Q: A glutamate on one strand of the target, a toxin from Pseudomonadota, sits among hydrogen bonds from a nanobody's CDR2 loop. These are the sequences, each numbered sequentially rather than by an antibody scheme.

Target: MYYNQTDVVYEYSKEKSLLLKEGRGISFEEVVVAIENAGLLDIVLHPNTVKYAHQKMYVVEINNYAYLVPFVEKQNGVFLKTIFPCRKTTKKYLNSGMKVGIHEKK

Starting nanobody: QWQLVESGGGLVQAGGSLRLSCTASGFTSTISFMGWYRQTAGNEREWVAFILSGGTTFYADSVKGRFTISRDNAKNTVYLQMNSLKPEDTAVYYCAAAASDSGGERHWGQGTPVTVSS

Modelled complex:
């Protein structure tokens, strides 16, 4: 059984996850749940390629807000580095002005 | 210069299959990831599938179980196998690739149209 062809292993620091939850309100555990439940909106590279060469980031939706999640690829999955809430990304991917649905059905 | 060339699009009946190919050339650094996006008229381009340099794959929920992304490193080519096609899969499909030596910007192919008739 080729059991790991579609399964991604997510690794991260539990200590950092707790700090992120306390400081930024979102944990790595919540990010993983979101990615696995249709919350992954895109994968992008960090725009500062001088300082952050090859830095891939998930764009993840959680509670109608978008987060950037830098990660690195590991042999059997990925390692999540941190979580940034991002207003610009929320506006780009989630059309932040119009969740009311007055003339829009989603 | 970077060049991404898609092929394999066309007209197919619902329930059918197509295989898209994208060959990359002109790269001077490692490609960080490759993927497929699609765009319907009047809508923004949306991601469909990604493959990372180490082989890890990701799929949009709407295509999971029907589409498979794969890569042939020897040919510098990524494929999208599309099975059980539905009319709502009708779109222009774009190959994309990203590498740090291009300022982190994604490079796009010209697009290959796919039409799924009922």
């Amino acid at each position: 059984m080729y059991y790991n062809q579609t399964d991604v292993v997510y690794e991260y620091s539990k200590e950092k996850s707790l700090l992120l939850k306390e400081g930024r309100g979102i944990s790595f555990e919540e990010v993983v749940v979101a990615i696995e439940n249709a919350g992954l909106l895109d994968i992008v590279l960090h725009p500062n390629t001088v300082k952050y060469a090859h830095q891939k980031m998930y764009v993840v939706e959680i509670n109608n807000y978008a987060y950037l999640v830098p990660f690195v690829e590991k042999q059997n999955g990925v390692f999540l580095k941190t979580i940034f809430p991002c207003r610009k990304t929320t506006k780009k991917y989630l059309n932040s002005g119009m969740k009311v649905g007055i003339h829009e059905k989603k | 210069q970077w060049q991404l060339v898609e092929s394999g699009g066309g007209l197919v009946q619902a329930g059918g299959s197509l295989r898209l190919s994208c060959t990359a050339s002109g790269f001077t650094s490692t490609i960080s990831f490759m993927g497929w996006y699609r765009q319907t008229a009047g809508n923004e381009r949306e991601w469909v599938a990604f493959i990372l340099s180490g082989g890890t794959t990701f799929y949009a929920d709407s295509v999971k179980g029907r589409f498979t992304i794969s890569r042939d490193n020897a040919k510098n080519t990524v494929y999208l196998q599309m099975n059980s096609l539905k009319p709502e899969d009708t779109a222009v499909y774009y190959c994309a690739a990203a590498a740090s030596d291009s300022g982190g910007e994604r490079h796009w192919g010209q697009g290959t149209p796919v039409t799924v008739s009922s």

What is the evidence for how they meet?

A: Every structure and outcome here is a computed view of the interface, and none is measured. The glutamate is target Glu73. Nearby, the binder lies across a target strand running from Leu41 to Leu45. Each trial is compared with the parent sequence, the best design up to that point.

Q: What does F58W do in CDR2?

A: It is predicted to destabilize the complex severely. Binder Phe58 rests against target Val8, Leu40, Ile43 and Tyr58, whereas tryptophan yields no reliable binding arrangement. Its larger ring may not fit this hydrophobic patch.

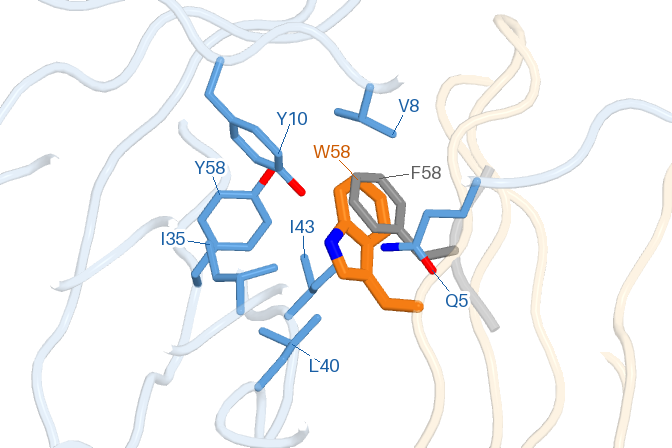
F58W near target Val8, Leu40, Ile43 and Tyr58, with the old side chain gray, the new one orange and target residues blue. Here and below, any dashes link polar atoms that lie close in one sampled model; some don't hold up in repeat predictions, and the text doesn't count them.

Q: How about T30N in CDR1 with L52N in CDR2?

A: The calculation strongly disfavors the pair. Binder Thr30 only grazes target His54, while Leu52 lies against target Lys56, Phe71 and Glu73. The variant cannot be placed with confidence. Losing leucine's nonpolar surface is a plausible cause, but the mutations are not separated.

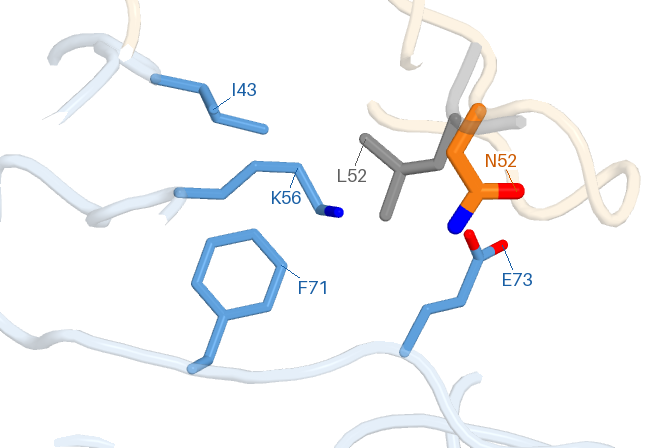
L52N laid onto the parent's pose, beside target Ile43, Lys56, Phe71 and Glu73.

Q: And F33D in CDR1 with G104D in CDR3?

A: Together they are predicted to destabilize the complex greatly. Binder Phe33 covers target Ile43, Val44, Leu45 and Lys56, and Gly104 skims target Leu45 and Thr49. No dependable pose emerges with the aspartates. Charge beside a nonpolar strand is probably costly, though either mutation could be responsible.

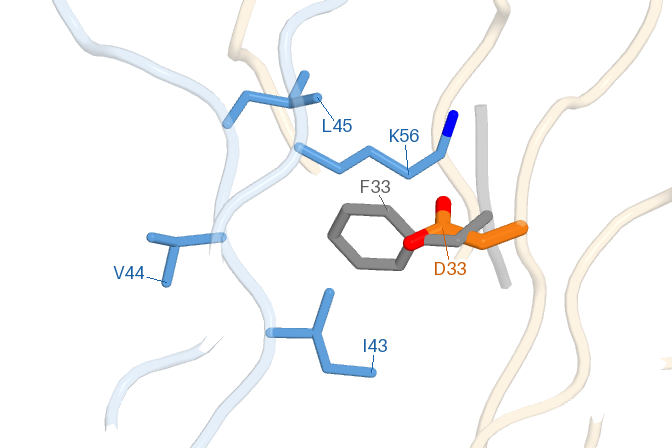
F33D with target Ile43, Val44, Leu45 and Lys56.

Q: What happens with G103S in CDR3?

A: It is favored by the calculation and joins the parent sequence. Serine, like glycine, just brushes target Pro47 and Thr49, so its own contacts don't explain the gain. Elsewhere, binder Arg106 gains a hydrogen bond to the backbone of target Ile43, and binder Ser32 loses contact with target Lys56.

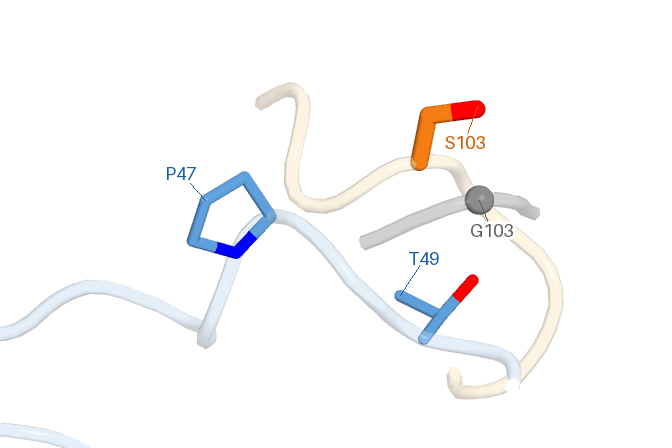
G103S beside target Pro47 and Thr49.

Q: What about Y59F in CDR2?

A: That mutation is strongly disfavored. Binder Tyr59 leans on target Gln5, and removing only its hydroxyl leaves the modelled pose uncertain. That contact doesn't account for so large an effect.

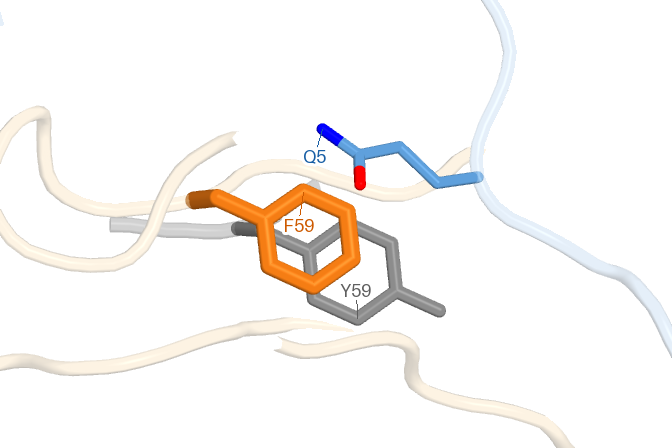
Y59F next to target Gln5.

Q: How does R106A fare in CDR3?

A: A large destabilization is predicted. Binder Arg106 forms a salt bridge with target Asp42 and a hydrogen bond to the backbone of target Ile43. Alanine's methyl group can make neither, which likely explains why no convincing complex appears.

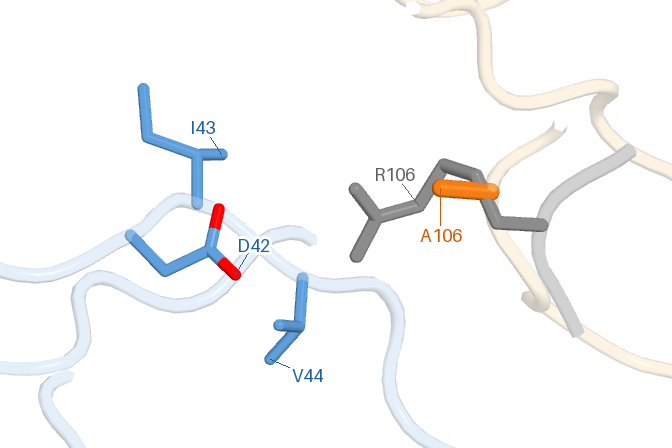
R106A with target Asp42, Ile43 and Val44.

Q: And S103Y, in the same loop?

A: The calculation disfavors it heavily, so serine stays. Binder Ser103 lightly touches target Pro47 and Thr49, while the tyrosine variant has no trustworthy placement. A position that accepts glycine and serine may lack room for a ring.

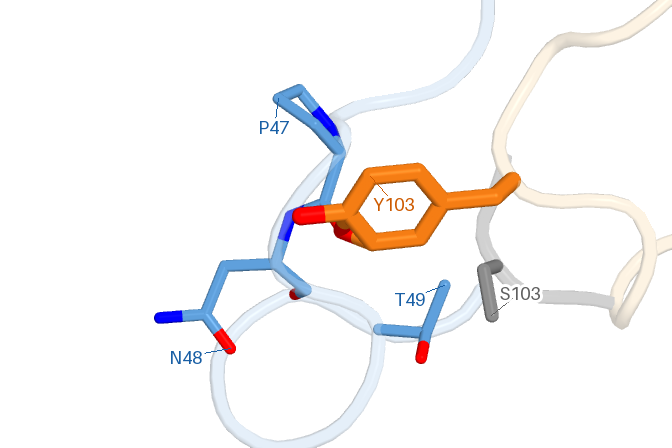
S103Y near target Pro47, Asn48 and Thr49.

Q: What does T56F do in CDR2?

A: It is predicted to destabilize the complex markedly. Binder Thr56 contacts target Val8 and hydrogen-bonds to target Glu73 through both backbone and side chain. With phenylalanine the pose shifts, and the ring meets target Gln5, Val8, Asn76 and Gly77. Binder Thr57 gains a hydrogen bond to the Gln5 backbone, but binder positions 55 and 56 lose theirs to Glu73, apparently a poor exchange.

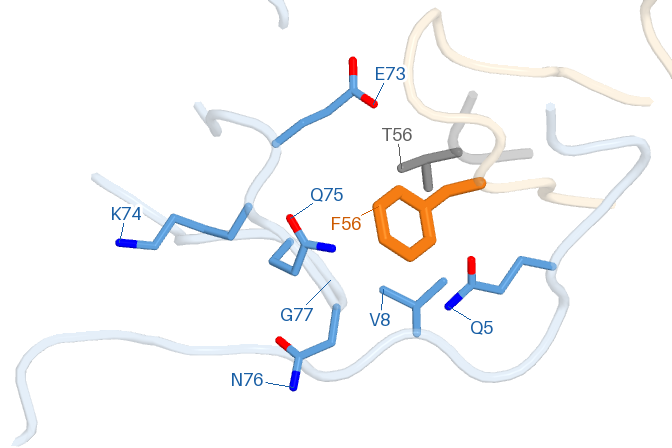
T56F among target Gln5, Val8, Glu73, Asn76 and Gly77.

Q: What about S32M in CDR1?

A: It is sharply disfavored. Binder Ser32 sits against target Leu45, and methionine gives no credible pose. A long nonpolar side chain may be a poor partner for nearby target His54 and Lys56.

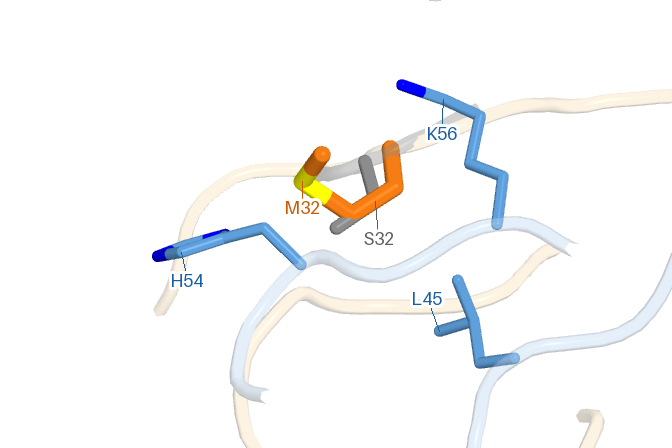
S32M with target Leu45, His54 and Lys56.

Q: How do T56P and R106G fare together?

A: The pair is predicted to destabilize the complex severely. Proline lacks the backbone NH and hydroxyl that binder Thr56 offers target Glu73, and glycine cannot replace Arg106's salt bridge to target Asp42. No reliable arrangement remains, and both losses may contribute.

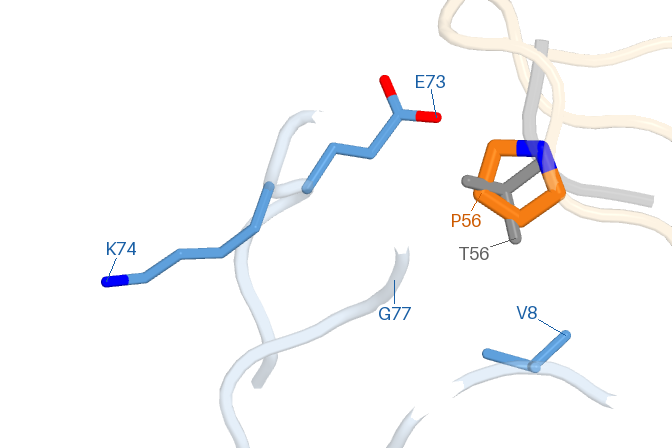
T56P beside target Val8, Glu73, Lys74 and Gly77.

Q: And T56R alone?

A: The calculation strongly disfavors it. Arginine could in principle pair with target Glu73, yet the binder's placement becomes uncertain. Threonine's compact shape and short-range hydrogen bonds seem to matter more than an opposite charge.

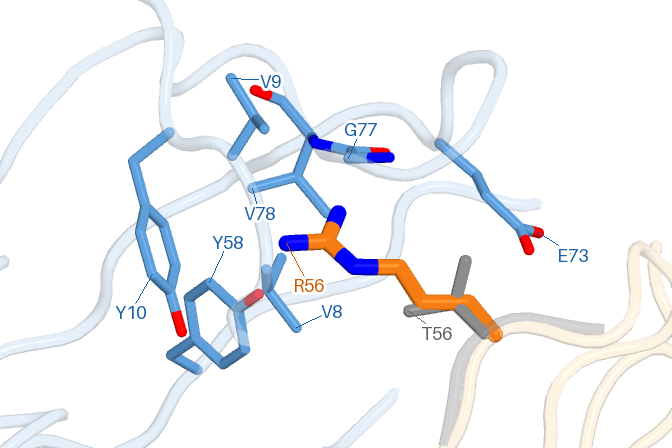
T56R laid onto the parent's pose, near target Val8, Tyr10, Glu73 and Val78.

Q: What does F58W do with Ser103 in the parent sequence?

A: Again, a large destabilization is predicted. Binder Phe58 here contacts target Val8, Ile43 and Tyr58, and tryptophan still finds no dependable fit, consistent with limited space.

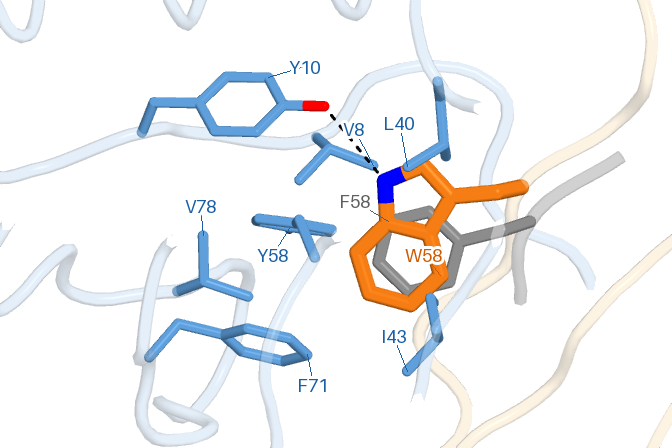
F58W among target Val8, Ile43, Tyr58 and Phe71.

Q: How about F33V in CDR1?

A: It is predicted to stabilize the complex and is carried forward. Valine keeps phenylalanine's contacts with target Ile43 and Lys56 but gives up Val44 and Leu45. Relative to the parent sequence, binder Ser100 gains a hydrogen bond to the backbone of target His54, while binder Asp61 leaves target Ala38. A smaller nonpolar residue may let the neighboring loops settle better.

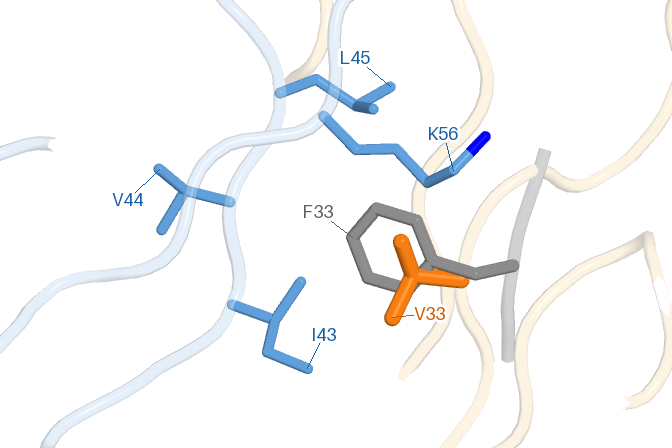
F33V with target Ile43, Val44, Leu45 and Lys56.

Q: And S32E, next door?

A: The calculation favors it, and it enters the parent sequence. Where serine touches only target Leu45, glutamate also reaches target His54 with a hydrogen bond and target Lys56 with a salt bridge. Since similarly long methionine is disfavored, the carboxylate probably supplies the benefit.

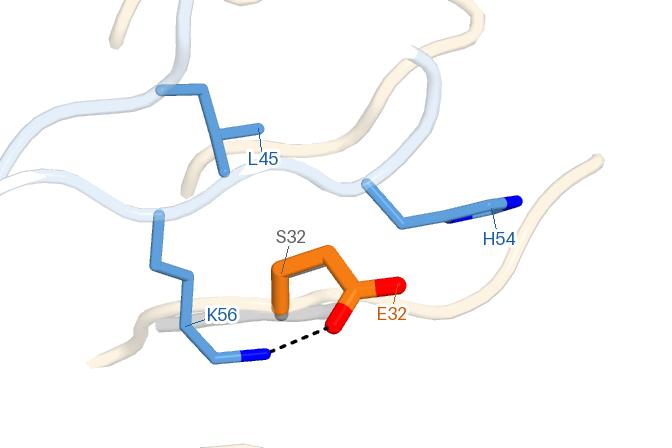
S32E beside target Leu45, His54 and Lys56.

Q: What happens with S100T in CDR3?

A: Predicted stability is essentially unchanged, and serine is kept. Both residues hydrogen-bond to the backbone of target His54. Threonine also bonds to that histidine's side chain and moves its packing from His54 to target Thr49 and Ala53, so added contacts need not bring an advantage.

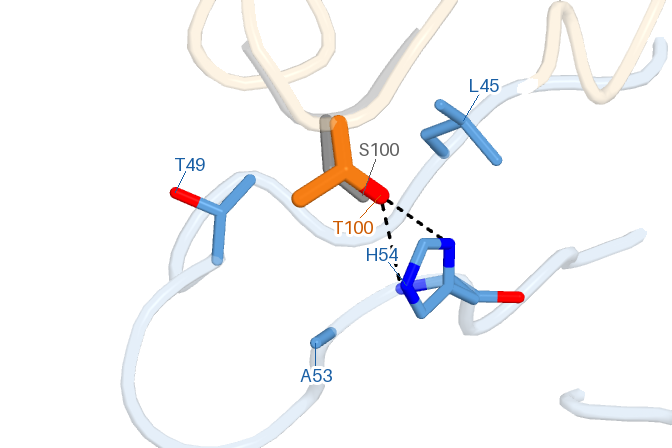
S100T near target Thr49, Ala53 and His54.

Q: What about L52Q in CDR2?

A: It is heavily disfavored by the calculation. Binder Leu52 now nestles among target Ile43, Lys56, Phe71 and Glu73, and glutamine leaves no convincing pose. This single mutation suggests that a polar amide suits the spot poorly, in keeping with the trial containing L52N.

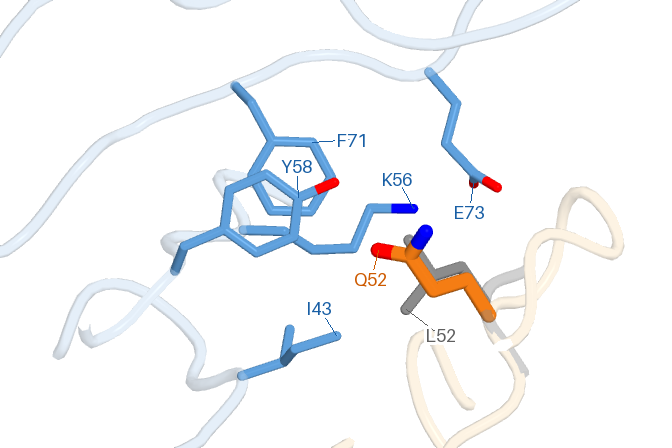
L52Q with target Ile43, Lys56, Phe71 and Glu73.

Q: And E32D in CDR1 with A98L in CDR3?

A: The pair is predicted to stabilize the complex, and both are kept. Binder Asp32 still touches target Leu45, His54 and Lys56, retaining the His54 hydrogen bond but losing the salt bridge. Binder Leu98 extends alanine's contact with target Leu45 to Val44. Elsewhere, binder Asp61 regains target Ala38, while binder Val33 and Leu52 lose target Ile43. Leucine's added nonpolar coverage may help, but neither mutation can be credited alone.

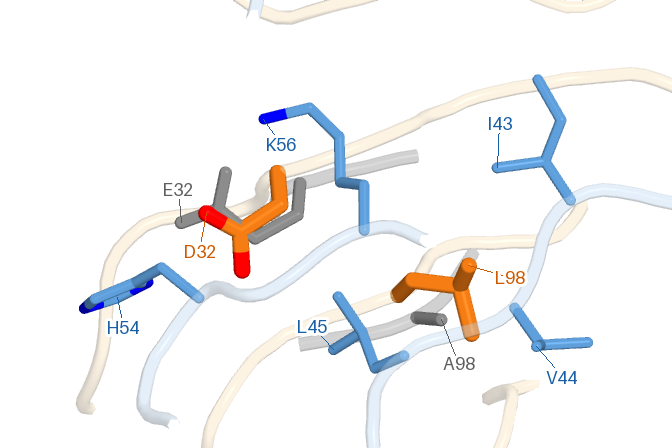
E32D and A98L with target Val44, Leu45, His54 and Lys56.

Q: Which design is best overall?

A: The one carrying S32D, F33V, A98L and G103S. The calculation favors it far above the start, and its interface is predicted with confidence.

Final nanobody: QWQLVESGGGLVQAGGSLRLSCTASGFTSTIDVMGWYRQTAGNEREWVAFILSGGTTFYADSVKGRFTISRDNAKNTVYLQMNSLKPEDTAVYYCAALASDSSGERHWGQGTPVTVSS

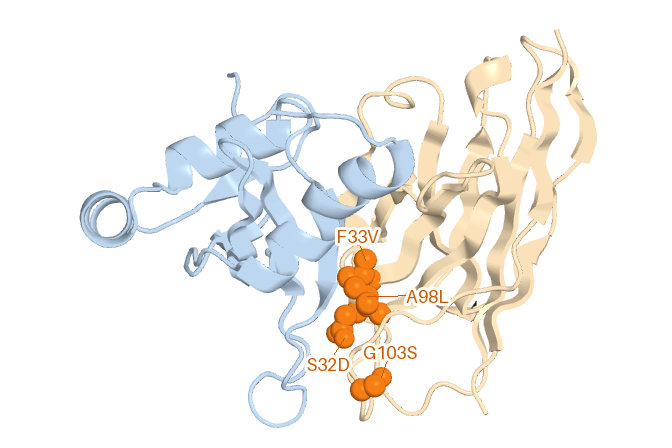
The whole final complex, with the target pale blue, the binder pale orange and side chains that differ from the start as orange spheres.

Q: So what does this target want from a binder?

A: The predictions favor closely fitted nonpolar packing flanked by polar anchors. For packing, they favor binder Leu52 against target Phe71, binder Phe58 against target Val8 and Ile43, and a compact valine at binder position 33. Binder Leu98 over target Val44 and Leu45 is favored at least alongside Asp32.

For anchors, they favor binder Thr56 at target Glu73, binder Arg106 at target Asp42, and an acidic residue at binder position 32 facing target His54 and Lys56. Binder position 100 accepts serine or threonine, and 103 does best with serine. Binder Tyr37, Trp47 and Phe50 also line the interface, but no trial varies them.

The predictions disfavor bulkier residues at binder positions 56, 58 and 103, an amide at 52, methionine at 32, and removing either Tyr59's hydroxyl or Arg106's charged side chain.